Sequence variation in a nanobody against UPF0367 protein ssl1972

The target was the bacterial UPF0367 protein ssl1972.

Target sequence: MISIDLTLKYSPMPVSVQRKEKDGAEALYQTIVTAMQGDRPQVLELTCEKQTEKKVAIMSDQISAVIVSEKDGAASAGKVPGFAALGQIVNQG

Starting nanobody, numbered sequentially along the chain: QLQLVESGGGLVQAGGSMRLSCAASRNIILDVVGWHRQAPGKQRELVAKIIVGKITYADSVKGRFTISRDNTKNTVYLQMNSLKVEDTAVYYCAMYTVASIRSYWGQGTQVTVSS

Modelled complex:
């Protein structure tokens, strides 16, 4: 599991979501960085692949840092449903 | 939720041009956006997509099709030039929200290229 951890400008409570695969975690990291660079605040709705009921909404201008780290070793499943499956996701509807 | 509405399809002669539009119900700055197509009796295939500043085209359309987006209008375009009969298909707008792991599809628009 790969953790994506966010810190907030005005709250000490960090936010964490996880991705199973490196490609999905990198895509999420790049998405967050792009939102932080934008001129307009927008809502980021984050979900977690480990805690599937977890839903987080964060204003993009309130993020102070984003950290990607590997948790509990590097074990991965054979299938890659995240970033690498974008074409396949669209084909399946 | 994100709703997508395609427009701009129709009948065109081979060698002609056509522009498809996809209007989104919210801003799509952070979405992976793309176009797929499905010809009769064939599987749906990727035509073009934009992933955070990187554009990818299917080999069959490179040099003829151009994907673009206008974030101020929440709209994605597919400019199709030098059209061939083989491009005849229903064209679908698609978006993937990486942060929430969700995909969204439009209803499709028919493109018919006559010889």
């Amino acid at each position: 599991m790969i953790s994506i951890d966010l810190t907030l400008k005005y709250s000490p409570m960090p936010v964490s979501v996880q991705r199973k695969e490196k490609d999905g975690a990198e895509a999420l990291y790049q998405t967050i960085v792009t939102a932080m660079q934008g001129d307009r605040p927008q809502v980021l709705e984050l979900t977690c692949e480990k805690q599937t009921e977890k839903k987080v909404a964060i204003m993009s201008d309130q993020i102070s840092a984003v950290i990607v780290s590997e948790k509990d070793g590097a074990a991965s499943a054979g299938k890659v449903p995240g970033f690498a499956a974008l074409g396949q996701i669209v084909n399946q509807g | 939720q994100l709703q997508l509405v395609e427009s701009g399809g129709g009948l065109v002669q081979a060698g002609g041009s056509m522009r498809l539009s996809c209007a989104a119900s919210r801003n799509i700055i952070l979405d992976v956006v793309g176009w797929h197509r499905q010809a009769p009796g064939k599987q749906r295939e990727l035509v073009a997509k934009i992933i955070v500043g990187k554009i990818t085209y299917a080999d069959s359309v490179k040099g003829r099709f151009t994907i673009s987006r206008d974030n101020t209008k929440n709209t994605v375009y597919l400019q199709m030039n030098s059209l061939k009969v083989e491009d005849t298909a229903v064209y679908y707008c698609a978006m993937y929200t990486v942060a929430s792991i969700r995909s969204y599809w439009g209803q499709g628009t028919q493109v018919t290229v006559s010889s």

All structures and changes in binding were computed by a model, and none was measured experimentally.

Step 1. The edit V52→L, in the nanobody's CDR2, decreased predicted affinity relative to the starting design. V52 had made no stable contact with the target, and the leucine variant could not be placed reliably, so contacts did not explain the loss. Valine was retained.

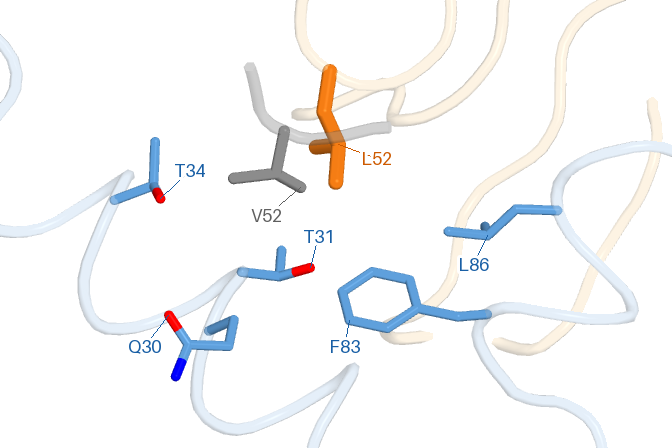
V52→L near target Q30, T31 and T34, with the old side chain in gray, the new one in orange and target residues in blue. Here and below, any dashes link polar atoms that lie close in one sampled model; the text goes by what most predictions agree on, which may be fewer bonds.

Step 2. Together, the CDR3 edits A94→K and T97→N increased predicted affinity, and both were carried forward. Neither original residue had engaged the target consistently; K94 did not either, and N97 only grazed target E45. The nanobody shifted, however, and its I51, Y96 and W105 lost their packing against target F83, L86 and V90, respectively. The gain may have come from this repositioning, but could not be assigned to either edit alone.

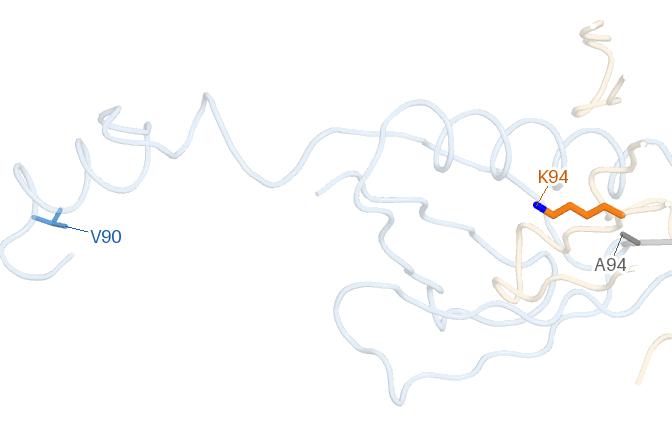
A94→K, shown with target V90.

Step 3. Combining I29→V in CDR1 with V98→W in CDR3 was predicted to impair binding, and the pair was discarded. I29 had only brushed target Q42, whereas V98 had rested against target A27 and L28 and hydrogen-bonded through its backbone to target R19. Tryptophan may have been too large for that site, although the variant gave no reliable complex and the edits were not separated.

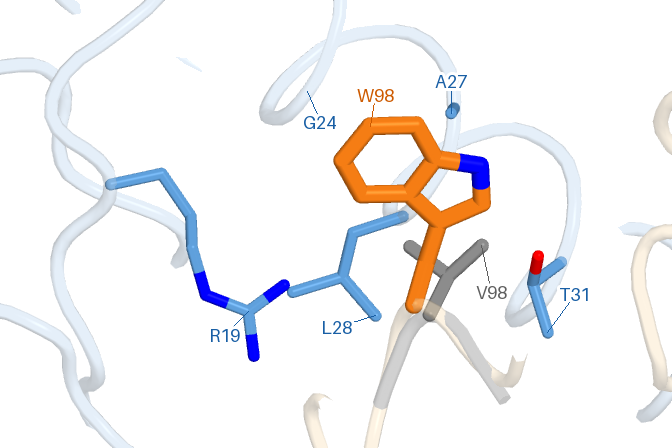
V98→W among target R19, A27, L28 and T31.

Step 4. With S100→I in CDR3, predicted affinity was lower, so serine stayed. Isoleucine still lay against target E45 and kept the backbone hydrogen bond to target T47, against which it now also packed. It lost the main-chain hydrogen bond with E45, however, suggesting that pairing with this target strand mattered more than added nonpolar surface.

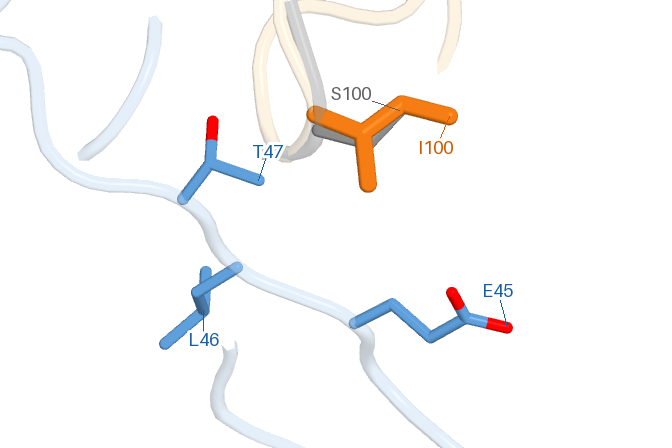
S100→I beside target E45, L46 and T47.

Step 5. The CDR2 edit I51→F produced a large increase in predicted affinity and gave the best design so far. Isoleucine had scarcely reached A27 on the target helix, whereas phenylalanine packed against it, plausibly because a broad ring can cover the surface that a small alanine leaves exposed. Elsewhere, nanobody R102 gained a salt bridge with target E45, which may also have contributed.

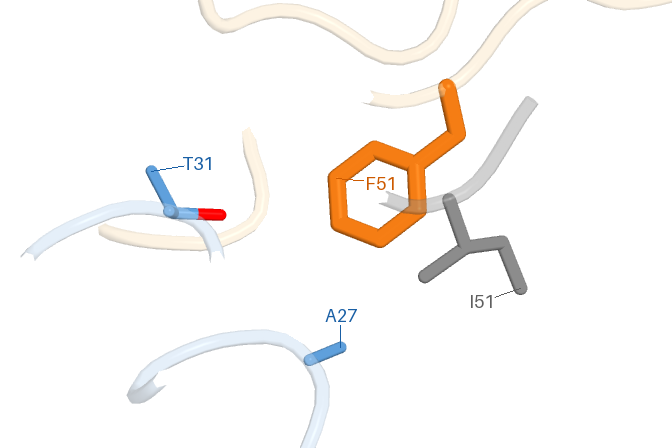
I51→F with target A27 and T31.

Step 6. The CDR3 pair A99→L and I101→L made the nanobody less likely to bind, by the model, and was not kept. L99 preserved the backbone hydrogen bonds to target R19 and T47 and added packing against target L28, T31, L44 and L46. L101, like isoleucine, lay against target R19 and E49. Nanobody L30 and V98 gained contact with target T31, while S100 stopped packing against target E45. The added contacts thus gave no guide to the outcome.

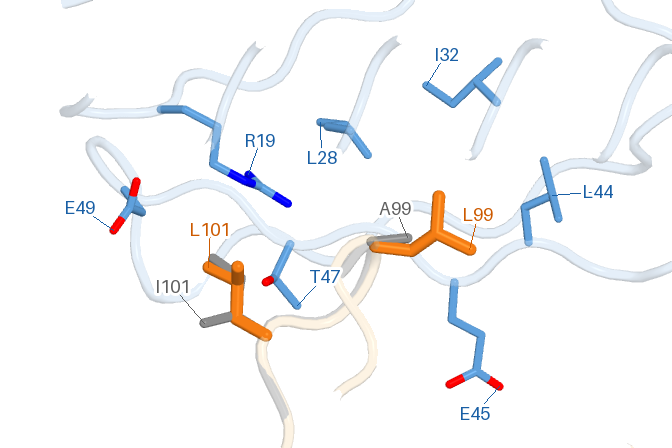
A99→L and I101→L with target R19, L28, L44 and E49.

Step 7. When V52→L was made again, now alongside F51, K94 and N97, predicted affinity increased and the edit was adopted. Valine by this stage touched target T34, and the longer leucine reached both Q30 and T34, one helical turn apart. The contrast with step 1 suggested that the extra length helped only once CDR2 sat against this helix.

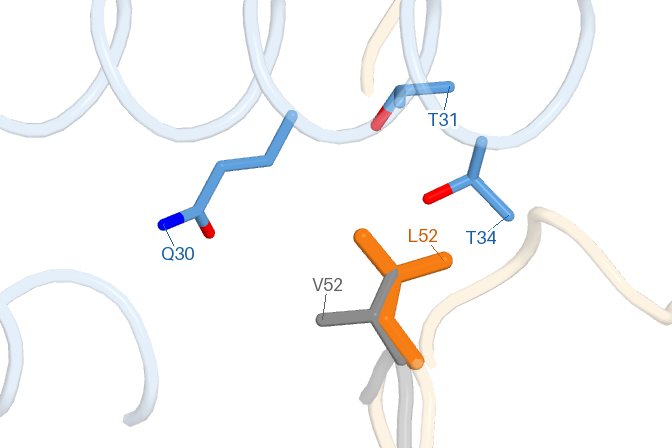
V52→L near target Q30, T31 and T34, with the previous nanobody superimposed on the new pose.

Step 8. Predicted affinity fell sharply with L52→Y, and leucine remained. Tyrosine kept the contacts with target Q30 and T34 and added both packing and a hydrogen bond to target T31. These contacts did not account for the decrease, though a bulky, polar ring may have been harder to accommodate than leucine.

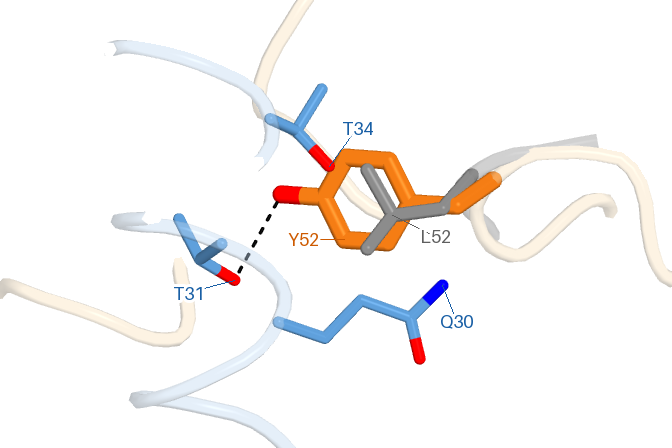
L52→Y beside target Q30, T31 and T34.

Step 9. On its own, A99→L left predicted affinity essentially unchanged and was not carried forward. Leucine again kept alanine's backbone hydrogen bonds and reached target L28, T31, L44 and L46. Target E45, however, lost its packing with nanobody S100 and its salt bridge with R102, perhaps cancelling the benefit of filling a largely hydrophobic site. The result pointed to I101→L as the liability in step 6, although the two backgrounds differed at position 52.

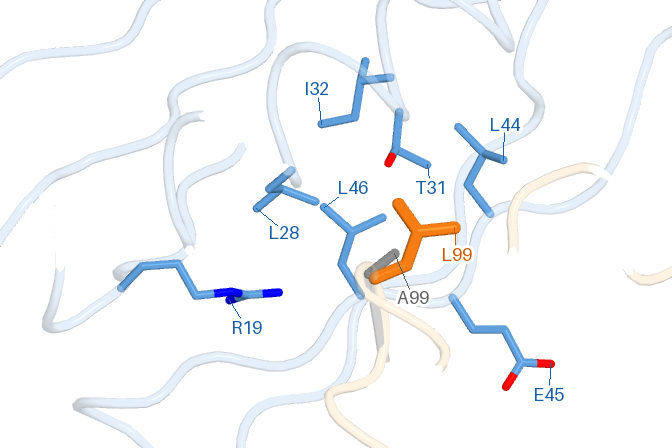
A99→L among target L28, T31, L44 and L46.

Step 10. F51→L was predicted to impair binding relative to the best design so far, which kept its phenylalanine. The ring had rested on target A27, whereas leucine made no lasting contact. As with the original isoleucine, a smaller aliphatic side chain seemed unable to span the gap to the helix.

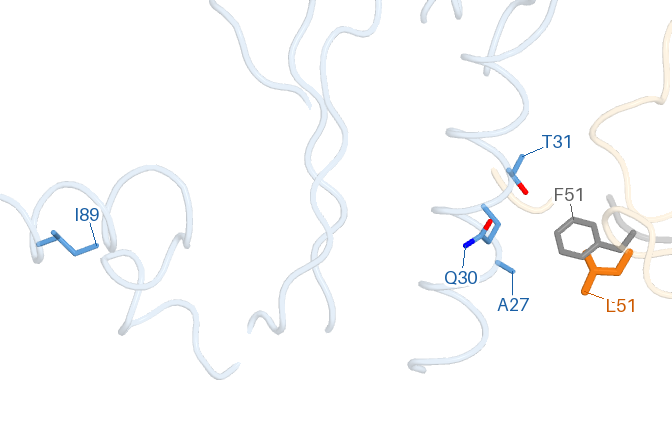
F51→L with target A27, Q30 and T31.

Step 11. The edit I101→P lowered predicted affinity and was set aside. Proline held the contact with target R19 but not that with E49. The neighbouring nanobody residue, S100, lost its main-chain pairing and packing with target E45 and its backbone bond to T47, gaining only a different hydrogen bond to the E45 backbone. Proline's constrained ring probably distorted this stretch of CDR3.

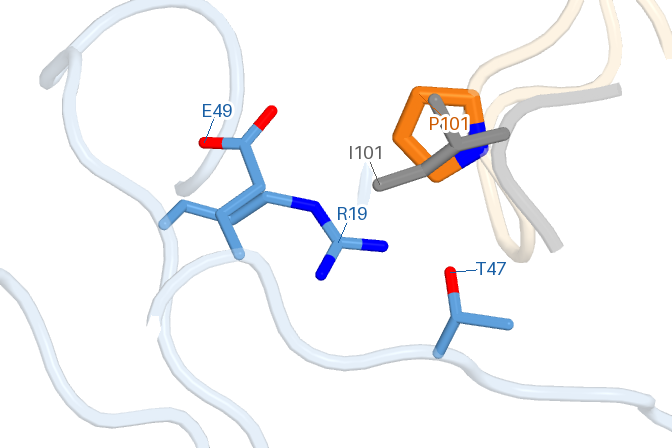
I101→P near target R19, T47 and E49.

Step 12. With K94→A and R102→P together, the nanobody was far less likely to bind, by the model, and neither edit was kept. K94 had lacked a stable target contact, while R102 had formed the salt bridge with target E45 despite the nearby positive charge of target K55. No dependable complex emerged for the variant. Loss of the salt bridge, backbone strain from proline and reversal of an edit from step 2 were all possible causes.

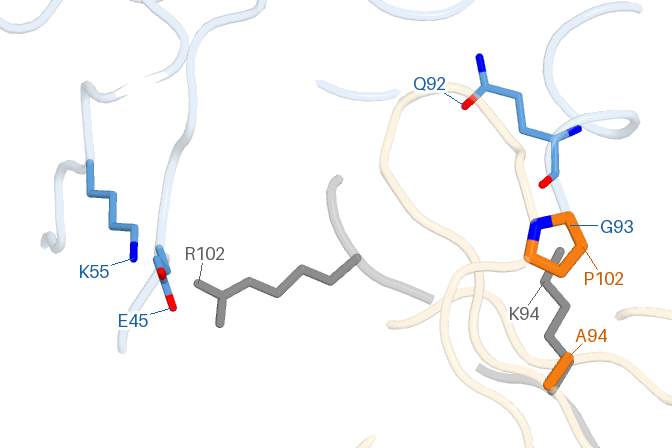
R102→P and K94→A with target E45, K55, Q92 and G93, the variant superimposed on the earlier design's pose.

Step 13. A99→V caused a large decrease in predicted affinity, so alanine was retained. A99 had made backbone hydrogen bonds to target R19 and T47, but the valine variant could not be positioned with confidence. Size alone was an unlikely cause, since leucine had been tolerated. Valine branches closer to the backbone and may have crowded those bonds.

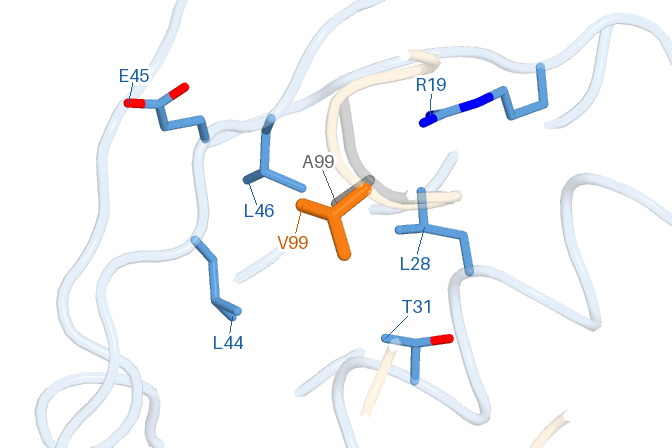
A99→V among target R19, L28, L44 and L46.

Step 14. Predicted affinity was lower after F51→E and V98→A, and both were dropped. Glutamate lost the ring's contact with target A27. A98 kept the backbone bond to target R19 and the contact with A27, but no longer reached L28. A new hydrogen bond from nanobody N27 to target Q42 apparently did not offset the lost nonpolar packing, though the share of each edit was unresolved.

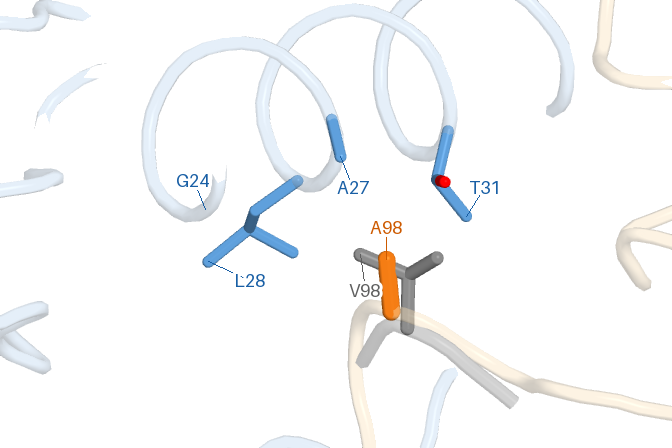
V98→A beside target G24, A27, L28 and T31.

Step 15. The CDR2 edit K49→S made no appreciable difference to predicted affinity, and lysine stayed. Unlike lysine, serine packed against target V90, as did nanobody V32 and L46, while F51 gained contact with target L86. Contacts with this C-terminal stretch of the target appeared to add little, consistent with step 2.

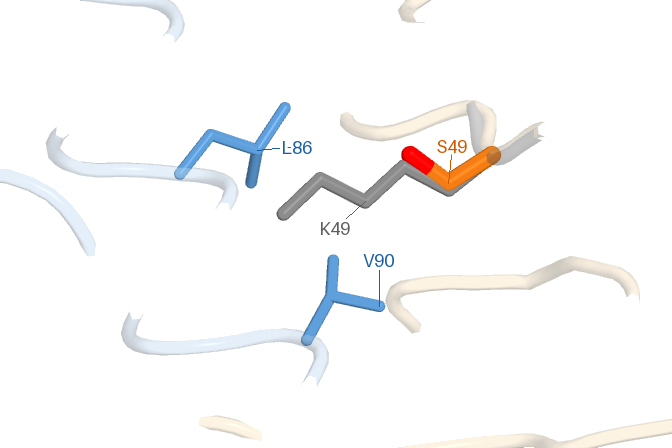
K49→S with target L86 and V90, the previous nanobody superimposed on the new pose.

Step 16. After V98→F, predicted affinity was about level with that of the best design so far, and valine was kept. Phenylalanine maintained the backbone bond to target R19 and the packing against A27, but lost contact with L28. The position thus seemed to accept a phenyl ring without benefiting from it.

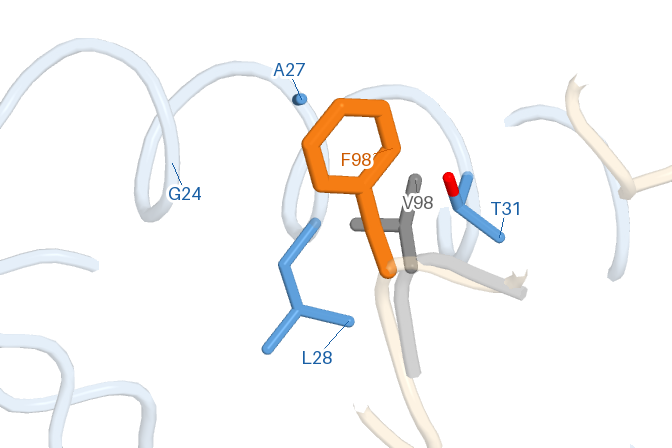
V98→F near target G24, A27, L28 and T31.

The best design overall was that of step 7. It carried I51→F, V52→L, A94→K and T97→N, had a confidently modelled interface, and showed far higher predicted affinity than the starting nanobody.

Final sequence: QLQLVESGGGLVQAGGSMRLSCAASRNIILDVVGWHRQAPGKQRELVAKIFLGKITYADSVKGRFTISRDNTKNTVYLQMNSLKVEDTAVYYCKMYNVASIRSYWGQGTQVTVSS

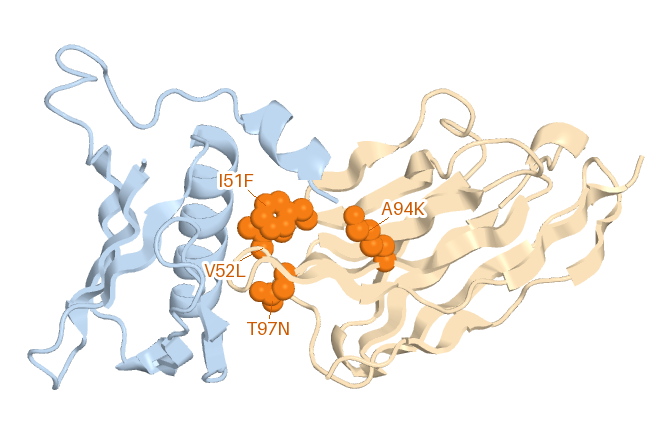
The final complex, with the target in pale blue, the nanobody in pale orange and side chains that differ from the start as orange spheres.

The predictions favored a binder that covered the target helix with nonpolar side chains and paired its CDR3 backbone with target E45 and T47. On the helix, nanobody L30 lay against T31, T34 and A35, an aromatic F51 against A27, a medium aliphatic L52 against Q30 and T34, and V98 against A27 and L28. Leucine at 52 was favored only after F51, K94 and N97 were in place. In CDR3, the small A99 and S100 suited the backbone hydrogen bonds, I101 packed against target R19 and E49, and R102 supplied a positive charge for target E45. The predictions disfavored leucine at nanobody position 51, tyrosine at 52, β-branched residues at 99 and 100, and proline at 101. Glutamate at 51, tryptophan or alanine at 98, leucine at 101 and proline at 102 also fared poorly, though each was tried only alongside another edit. Extra packing brought no predicted gain where it came at the expense of existing contacts with target E45.